# Minibinder mutations against RlpA

The binder covered a patch of strands and neighbouring loops on a probable endolytic peptidoglycan transglycosylase RlpA from unclassified Bacteroidota, and reached toward both ends of the target chain.

Target sequence: MHAQESVVDSVWKPVYCDTGYASFYANKFEGRRTANGERYRKKYFTAAHKTLPFGTFLKVTNPKNYKWVIVRVNDRGPHHKKRIIDLSFKAAKHLGIMRSSGIAKVYIEEVPKISPQQKE

Starting binder, 74 residues: QEEGEEEEEEEEEDERLDAAFQALSEKLAAKVRAGGMSKSEAYRLVYRAARQTGLFDEYSIFRLIATVYVMARQ

The two are predicted to dock like this:
Amino acid sequence: MHAQESVVDSVWKPVYCDTGYASFYANKFEGRRTANGERYRKKYFTAAHKTLPFGTFLKVTNPKNYKWVIVRVNDRGPHHKKRIIDLSFKAAKHLGIMRSSGIAKVYIEEVPKISPQQKE
Amino acid sequence: QEEGEEEEEEEEEDERLDAAFQALSEKLAAKVRAGGMSKSEAYRLVYRAARQTGLFDEYSIFRLIATVYVMARQ
């Protein structure tokens, strides 16, 4: 590897970003298999997305309180037209969306791939 | 009652791990920023540091790397 652009100086152009509604997994899903073959763990920062590759990291922002978290896509869904992401319990708790009606508006953007362990 | 006790202990450990994650992310992001590190350099720094704590599983280590990338750019 030759010299590379620094993290600070690098241009961040997310390949994917979106705004839409998020919900989060109910407790009963603990231990059930996700679409990528992992088991859902409420204490991990993971998410379901309709189409993004498994292993993708997303920055999820709650625009009401400006909190953000990083999640890893390991599941498929939501299958509801209006929702763009289902968050793990832990991610939802950190975003401060647990007291809403179970759904909240969020902004999501793809974090650049992490070499060399990142899956696509 | 016994379920409540186990949940409380898990929540306390969870909070300690969250605090450790946050503190480490802030420290490492400052180092990455100050050093002008490449993605590869930052990856290795964060991975090694996270492993040395003994606190984080692989999922958390990779999430920490992503978190440091985001924080260092801010």

Binder helix 3 lay across target F57, W68 and I70. Helix 1 and the following loop met target V7 and V8, while helix 2 met target I114 to P116. All structures and binding changes were computed, and none was confirmed by measurement. Each design was made from, and compared with, the best one so far, called the template.

## S40A

Predicted affinity with S40A was similar to the template's, and the mutation was not kept. S40 in helix 2 had no lasting contact, and alanine only grazed target Q4, so the hydroxyl seemed dispensable. Binder K39 gained a hydrogen bond to the backbone of target K113, without evident benefit.

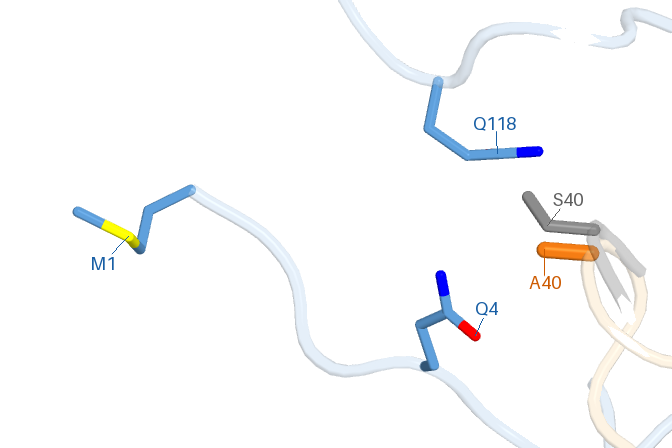
S40A, with the old side chain gray, the new one orange and target M1, Q4 and Q118 blue. Dashes in these pictures mark polar contacts in a single prediction; the discussion ignores those that don't recur across predictions.

## Y59F, A66G and V70E

With Y59F, A66G and V70E, predicted affinity fell sharply. All three lay in helix 3. F59 still rested against target R72, but glycine, which tends to destabilize helices, gave up A66's contact with target F57. E70 lost target W12 and formed a salt bridge with target K59, at the price of lying near the negative target E109. Charge in this largely nonpolar patch was one plausible cause.

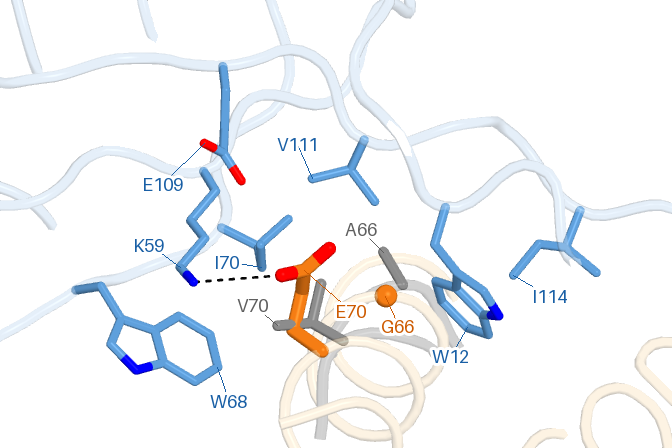
V70E and A66G near target W12, K59, W68, I70 and E109.

## Y43Q, I65L and Q74Y

Incorporating Y43Q, I65L and Q74Y reduced predicted affinity. The Y43 ring in helix 2 had lain along target I114, S115 and P116, a stretch that glutamine only brushed. L65 preserved the contact with target I114, and the terminal residue remained marginal as tyrosine. Losing the ring at 43 was the likeliest cost, though it was not tested alone.

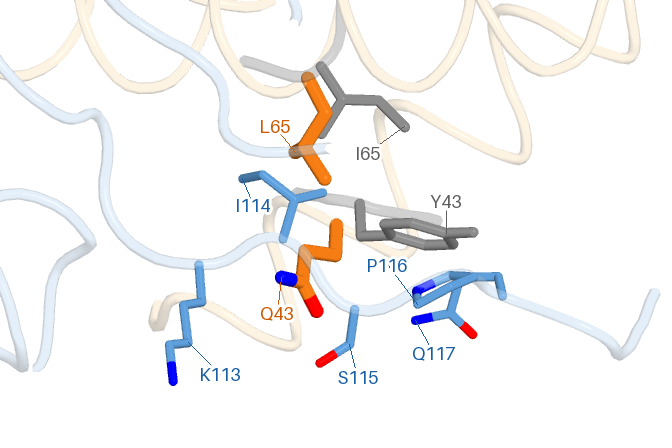
Y43Q and I65L beside target K113 to Q117.

## V32D

V32D was a strongly affinity-reducing change in the prediction. V32 in helix 1 had made a hydrophobic contact with target V7, which aspartate did not maintain. The backbone hydrogen bond between binder M37 and target V7 also disappeared, suggesting that the valine helped hold this target segment in place.

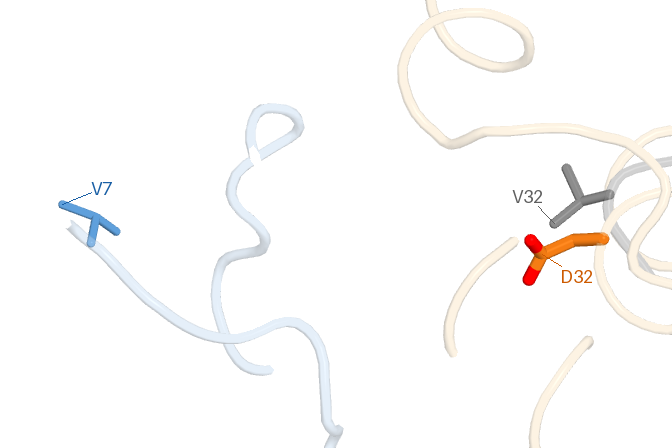
V32D beside target V7.

## K39A

Against the template, the predicted advantage went to K39A, which became the new template. Neither lysine nor alanine at this helix 2 position did more than skim the target. The gains came elsewhere: binder R44 met target P116 and hydrogen-bonded to its backbone, and binder Y69 reached target P112. Removing a long, charged side chain may have let the target's tail settle closer.

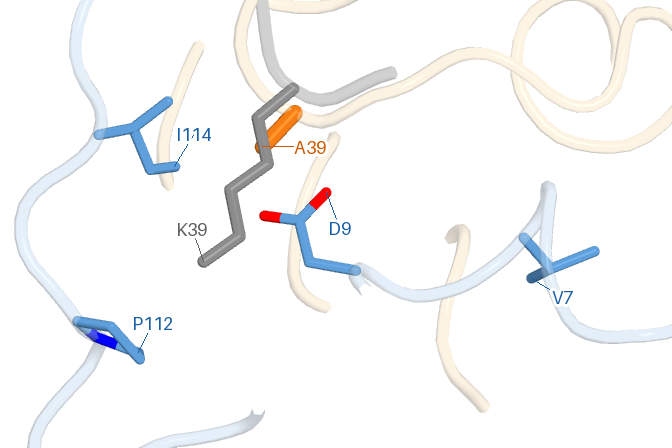
K39A with target V7, D9, P112 and I114.

## E11D, G36Q and V70M

Swapped into the template, E11D, G36Q and V70M greatly impaired predicted binding. Shortening E11 in helix 1 removed its salt bridge with target K93, and the loop residue Q36 lost glycine's faint contact with target S6. M70 kept valine's partners and extended to target E109. The binder also moved on the target, and its R63 left target F57, so no single cause stood out.

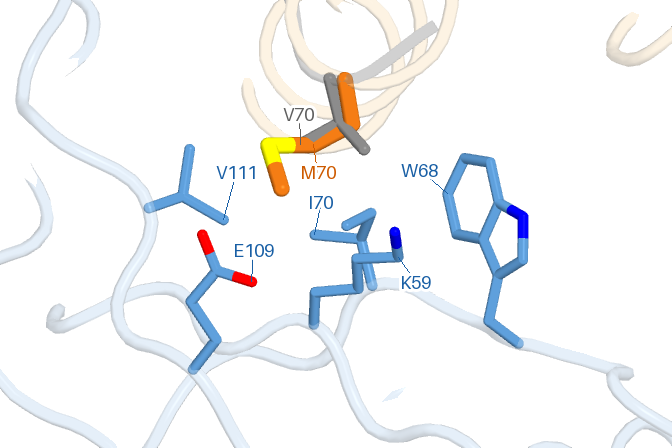
V70M among target K59, W68, I70, E109 and V111.

## S38T

Predicted affinity was lower for S38T than for the template. Serine and threonine both made only glancing contacts from the loop before helix 2, but binder R44 lost its hydrogen bond and packing with target P116. The added methyl group may have disturbed the start of that helix.

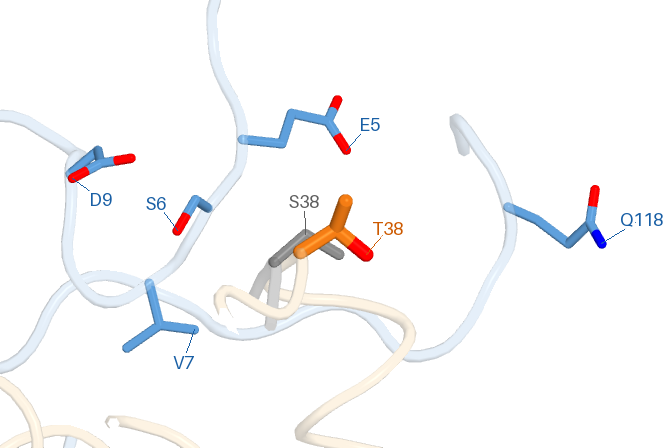
S38T near target E5, S6, V7 and Q118.

## S38T and A66Y

With S38T and A66Y together, predicted affinity fell. Y66 kept alanine's contact with target F57, added target V111 and I114, and hydrogen-bonded to the I114 backbone. However, T38 sat clear of the target, binder R63 lost target F57, and binder Y69 lost target P112. Since S38T was unfavorable alone, the tyrosine's own effect remained unclear.

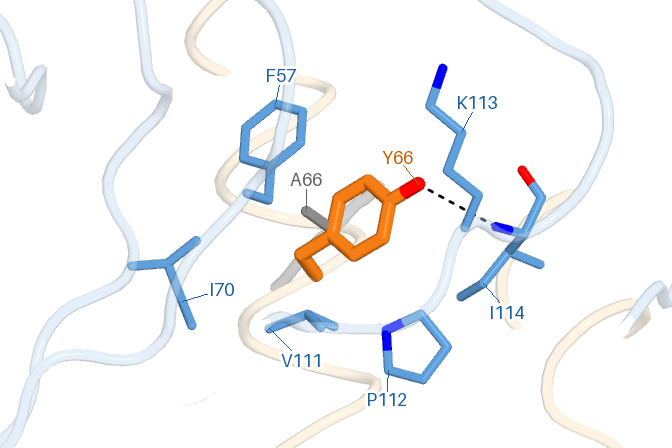
A66Y with target F57, I70 and V111 to I114.

## M37L and Y59E

Incorporating M37L and Y59E boosted predicted affinity, and both were carried forward. E59 retained tyrosine's packing against target R72 and added a salt bridge to it. In the loop, L37 restored the backbone hydrogen bond to target V7 that had faded in the template, presumably by positioning the main chain. Binder D18 lost its hold on target H94. Either mutation could have supplied the gain.

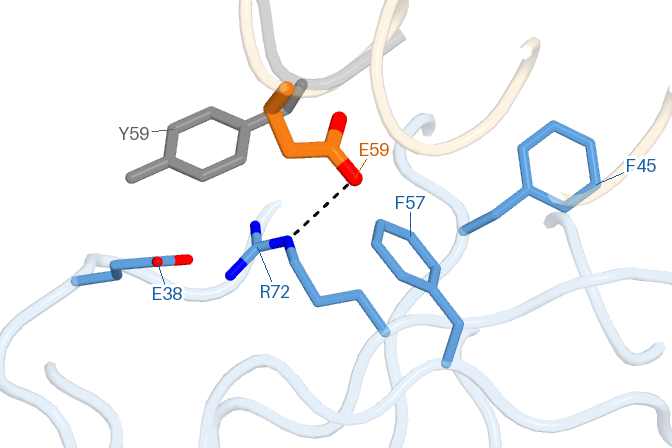
Y59E with target E38, F45, F57 and R72.

## F62V

F62V was predicted to be an affinity-reducing change. Valine still touched target F57, but a short, branched side chain probably covered that ring less well and suited helix 3 less. Binder E59 also traded its packing on target R72 for target Y44, to which binder D57 gained a hydrogen bond.

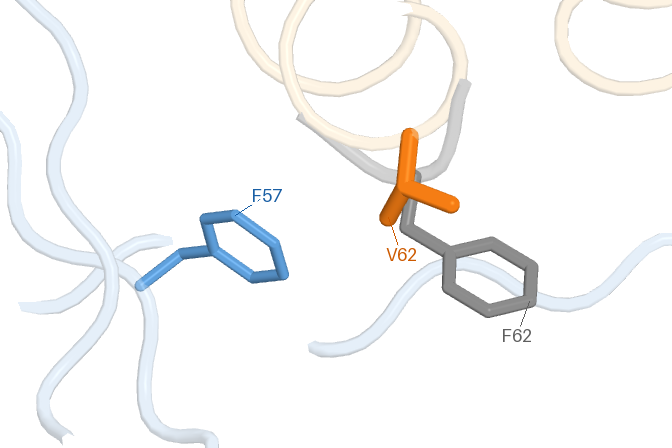
F62V beside target F57.

## F62Y

F62Y and the template tied in predicted binding, so phenylalanine stayed. Tyrosine lay against target F57 just as phenylalanine had, and its hydroxyl found no partner. Together with F62V, this suggested that the position needed a side chain with enough reach.

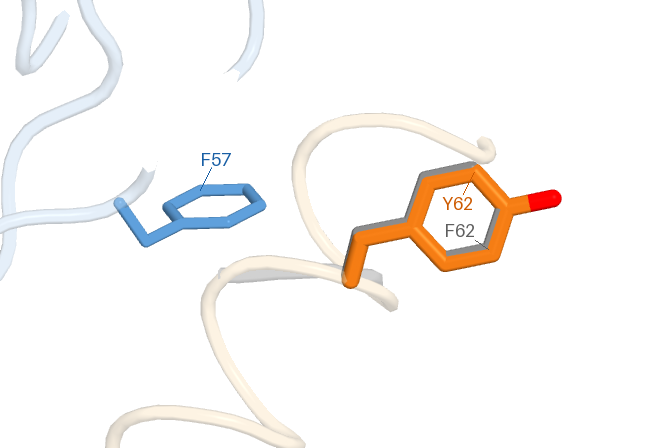
F62Y beside target F57.

## D14E, D18G and R73Q

Swapping in D14E, D18G and R73Q severely impaired predicted binding. In helix 1, both aspartates had formed salt bridges with target K90. E14 paired with target K43 instead, and G18 contacted nothing. In helix 3, R73 had rested against target V7 and W12 while hydrogen-bonding to target S10 and the V7 and S10 backbones. The shorter, neutral glutamine kept none of this, so two separate polar anchors were lost together.

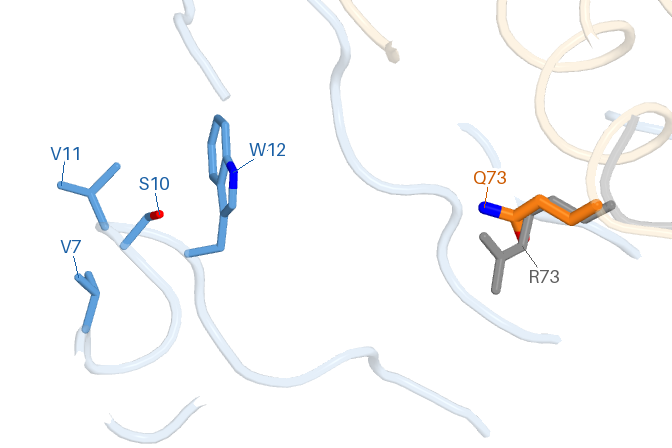
R73Q with target V7, S10, V11 and W12.

## V32W, L37F and R44W

The variant carrying V32W, L37F and R44W had lower predicted affinity. None of the three aromatic residues held on to the target. Positions 32 and 37 lost target V7, position 44 lost target P116, and binder R33 lost target V8. The rings may have been too bulky for these sites, and tryptophan did not replace arginine's hydrogen bond.

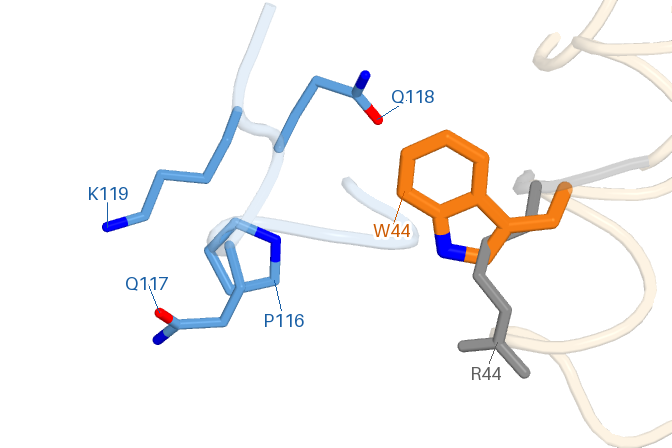
R44W near target P116 to K119.

## A39P, E59D and A66I

With A39P, E59D and A66I, predicted affinity dropped steeply. D59 kept the salt bridge with target R72 but not the packing, while I66 added target I70 and V111. P39 met target D9, and binder V32, R33 and L37 all lost their hold on target V7 and V8. The rigid proline may have displaced that segment, although its effect was not isolated.

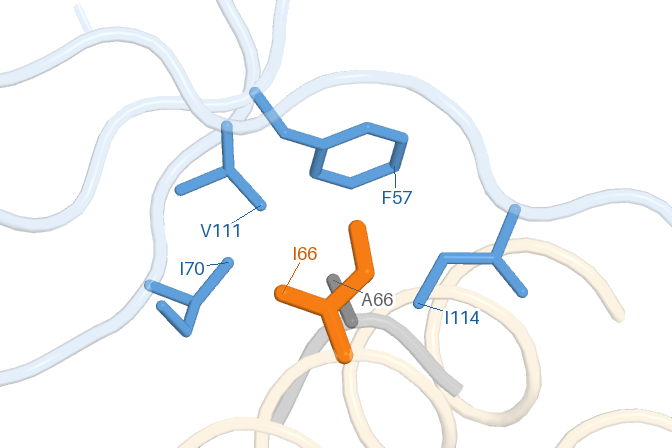
A66I with target F57, I70, V111 and I114.

## F62M, R63V and A66Y

Incorporating F62M, R63V and A66Y raised predicted affinity, and this design became the template. Y66 spanned target F57, I70, V111, K113 and I114, and hydrogen-bonded to the I114 backbone, where alanine had only met F57. M62 stayed on target F57, while V63 kept target F45 and I70 but released F57. Binder D57 and E59 engaged target Y44, although binder I65 and Y69 lost contacts with the target's tail.

The tyrosine appeared to tie the target's strands to that tail, perhaps with room made by the slimmer neighbours. Unlike the earlier Y66 design, this one also retained S38, so the credit could not be divided.

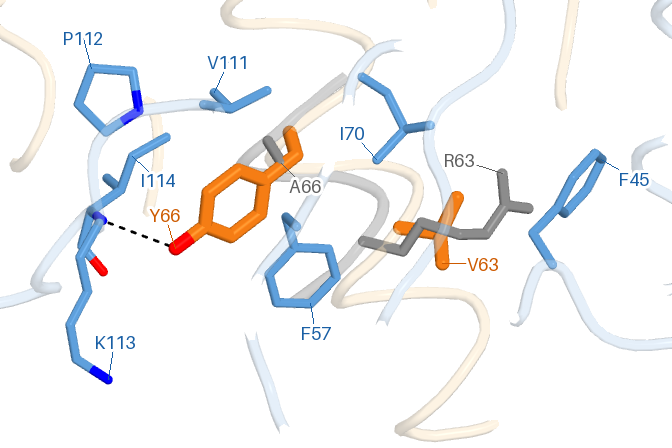
A66Y and R63V with target F45, F57, I70 and V111 to I114.

## L37M, E59D and Y66A

Combining L37M, E59D and Y66A was predicted to reduce affinity. Of tyrosine's partners, A66 retained only target I70. M37 lost the backbone hydrogen bond to target V7, and D59, though still paired with target R72, lay near the negative target E38. The binder settled in a different position. This fitted a useful role for Y66 without proving it.

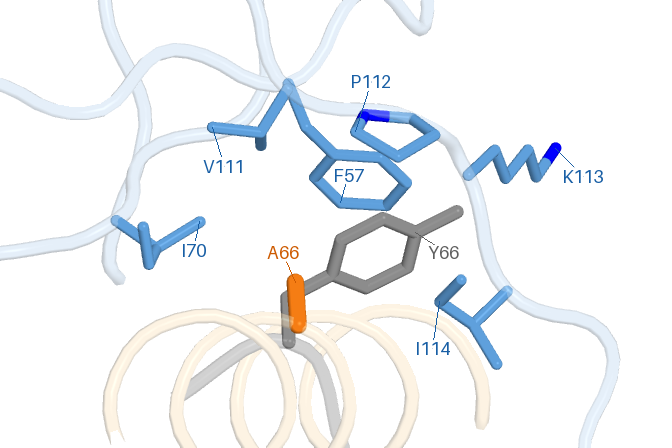
Y66A with target F57, I70 and V111 to I114.

## V70Y and Q74V

Against V70Y and Q74V, the template held a large predicted advantage. V70 had nestled among target W12, K59, W68, I70 and V111, whereas tyrosine reached only K59 and W68. V74 lost glutamine's contact with target W68, and binder V32, R33 and L37 let go of target V7 and V8. The ring was probably too large for the site.

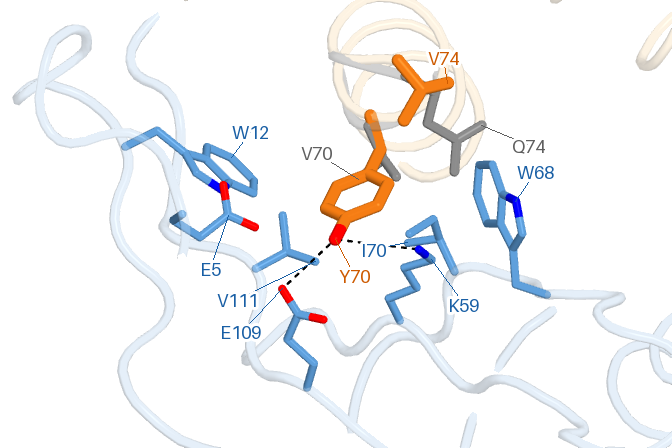
V70Y and Q74V with target W12, K59, W68, I70 and V111.

## G36S, V63Y and Y66F

Swapped into the template, G36S, V63Y and Y66F greatly impaired predicted binding. No reliable arrangement of the complex emerged, so contacts could not explain the result. On chemical grounds, phenylalanine lacked the hydroxyl that probably bonded to the backbone of target I114, Y63 could have crowded target F45 and I70, and serine could have restricted the loop at 36.

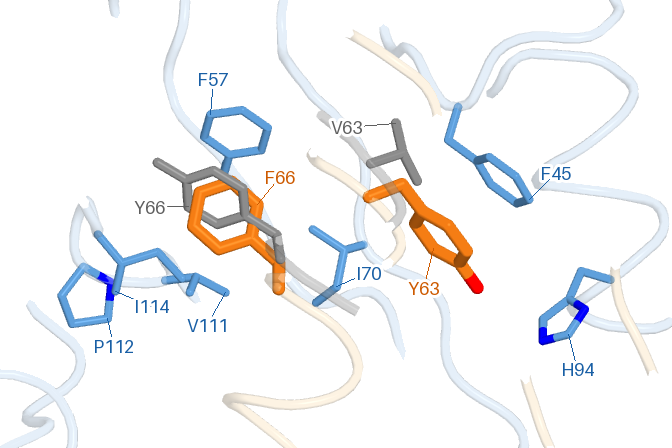
Y66F and V63Y with target F45, F57, I70, V111 and I114.

## Final design

The best design carried M37L, K39A, Y59E, F62M, R63V and A66Y. It was predicted to bind far better than the starting binder, with a confidently modelled interface.

Final sequence: QEEGEEEEEEEEEDERLDAAFQALSEKLAAKVRAGGLSASEAYRLVYRAARQTGLFDEESIMVLIYTVYVMARQ

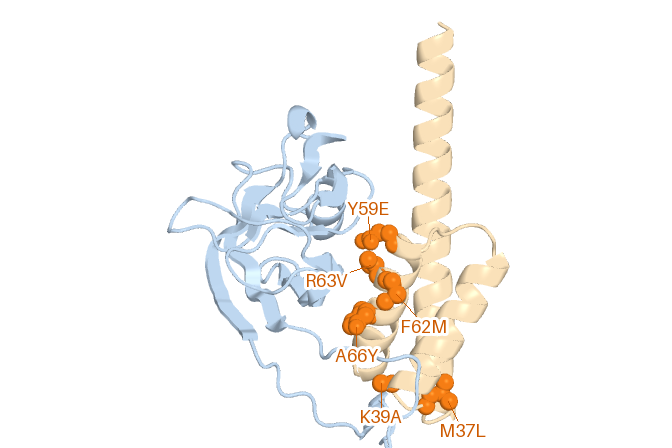
The final complex, with the target pale blue, the binder pale orange and side chains that differ from the start as orange spheres.

## What the predictions favor at this surface

The predictions favored a closely fitted, mostly nonpolar face on binder helix 3. This meant a long or aromatic residue at 62 over target F57, valine at 63 against target F45 and I70, tyrosine at 66 reaching target I114, and compact valine at 70 beside target W12 and W68. Glutamate at 59 complemented target R72, R73 bonded to target S10, and D18 paired with target K90. Most of these preferences came from combined mutations and remained inferences.

Around the target's ends, the predictions favored binder V32 and L37 holding target V7, serine at 38, alanine at 39, and Y43 and R44 against target P116. They disfavored aspartate at 32, threonine at 38 and valine at 62, each tested alone. Designs with charged or larger residues at 70, bulky rings at 32 and 37, proline at 39 or a replacement for G36 also fared worse, though always alongside other mutations.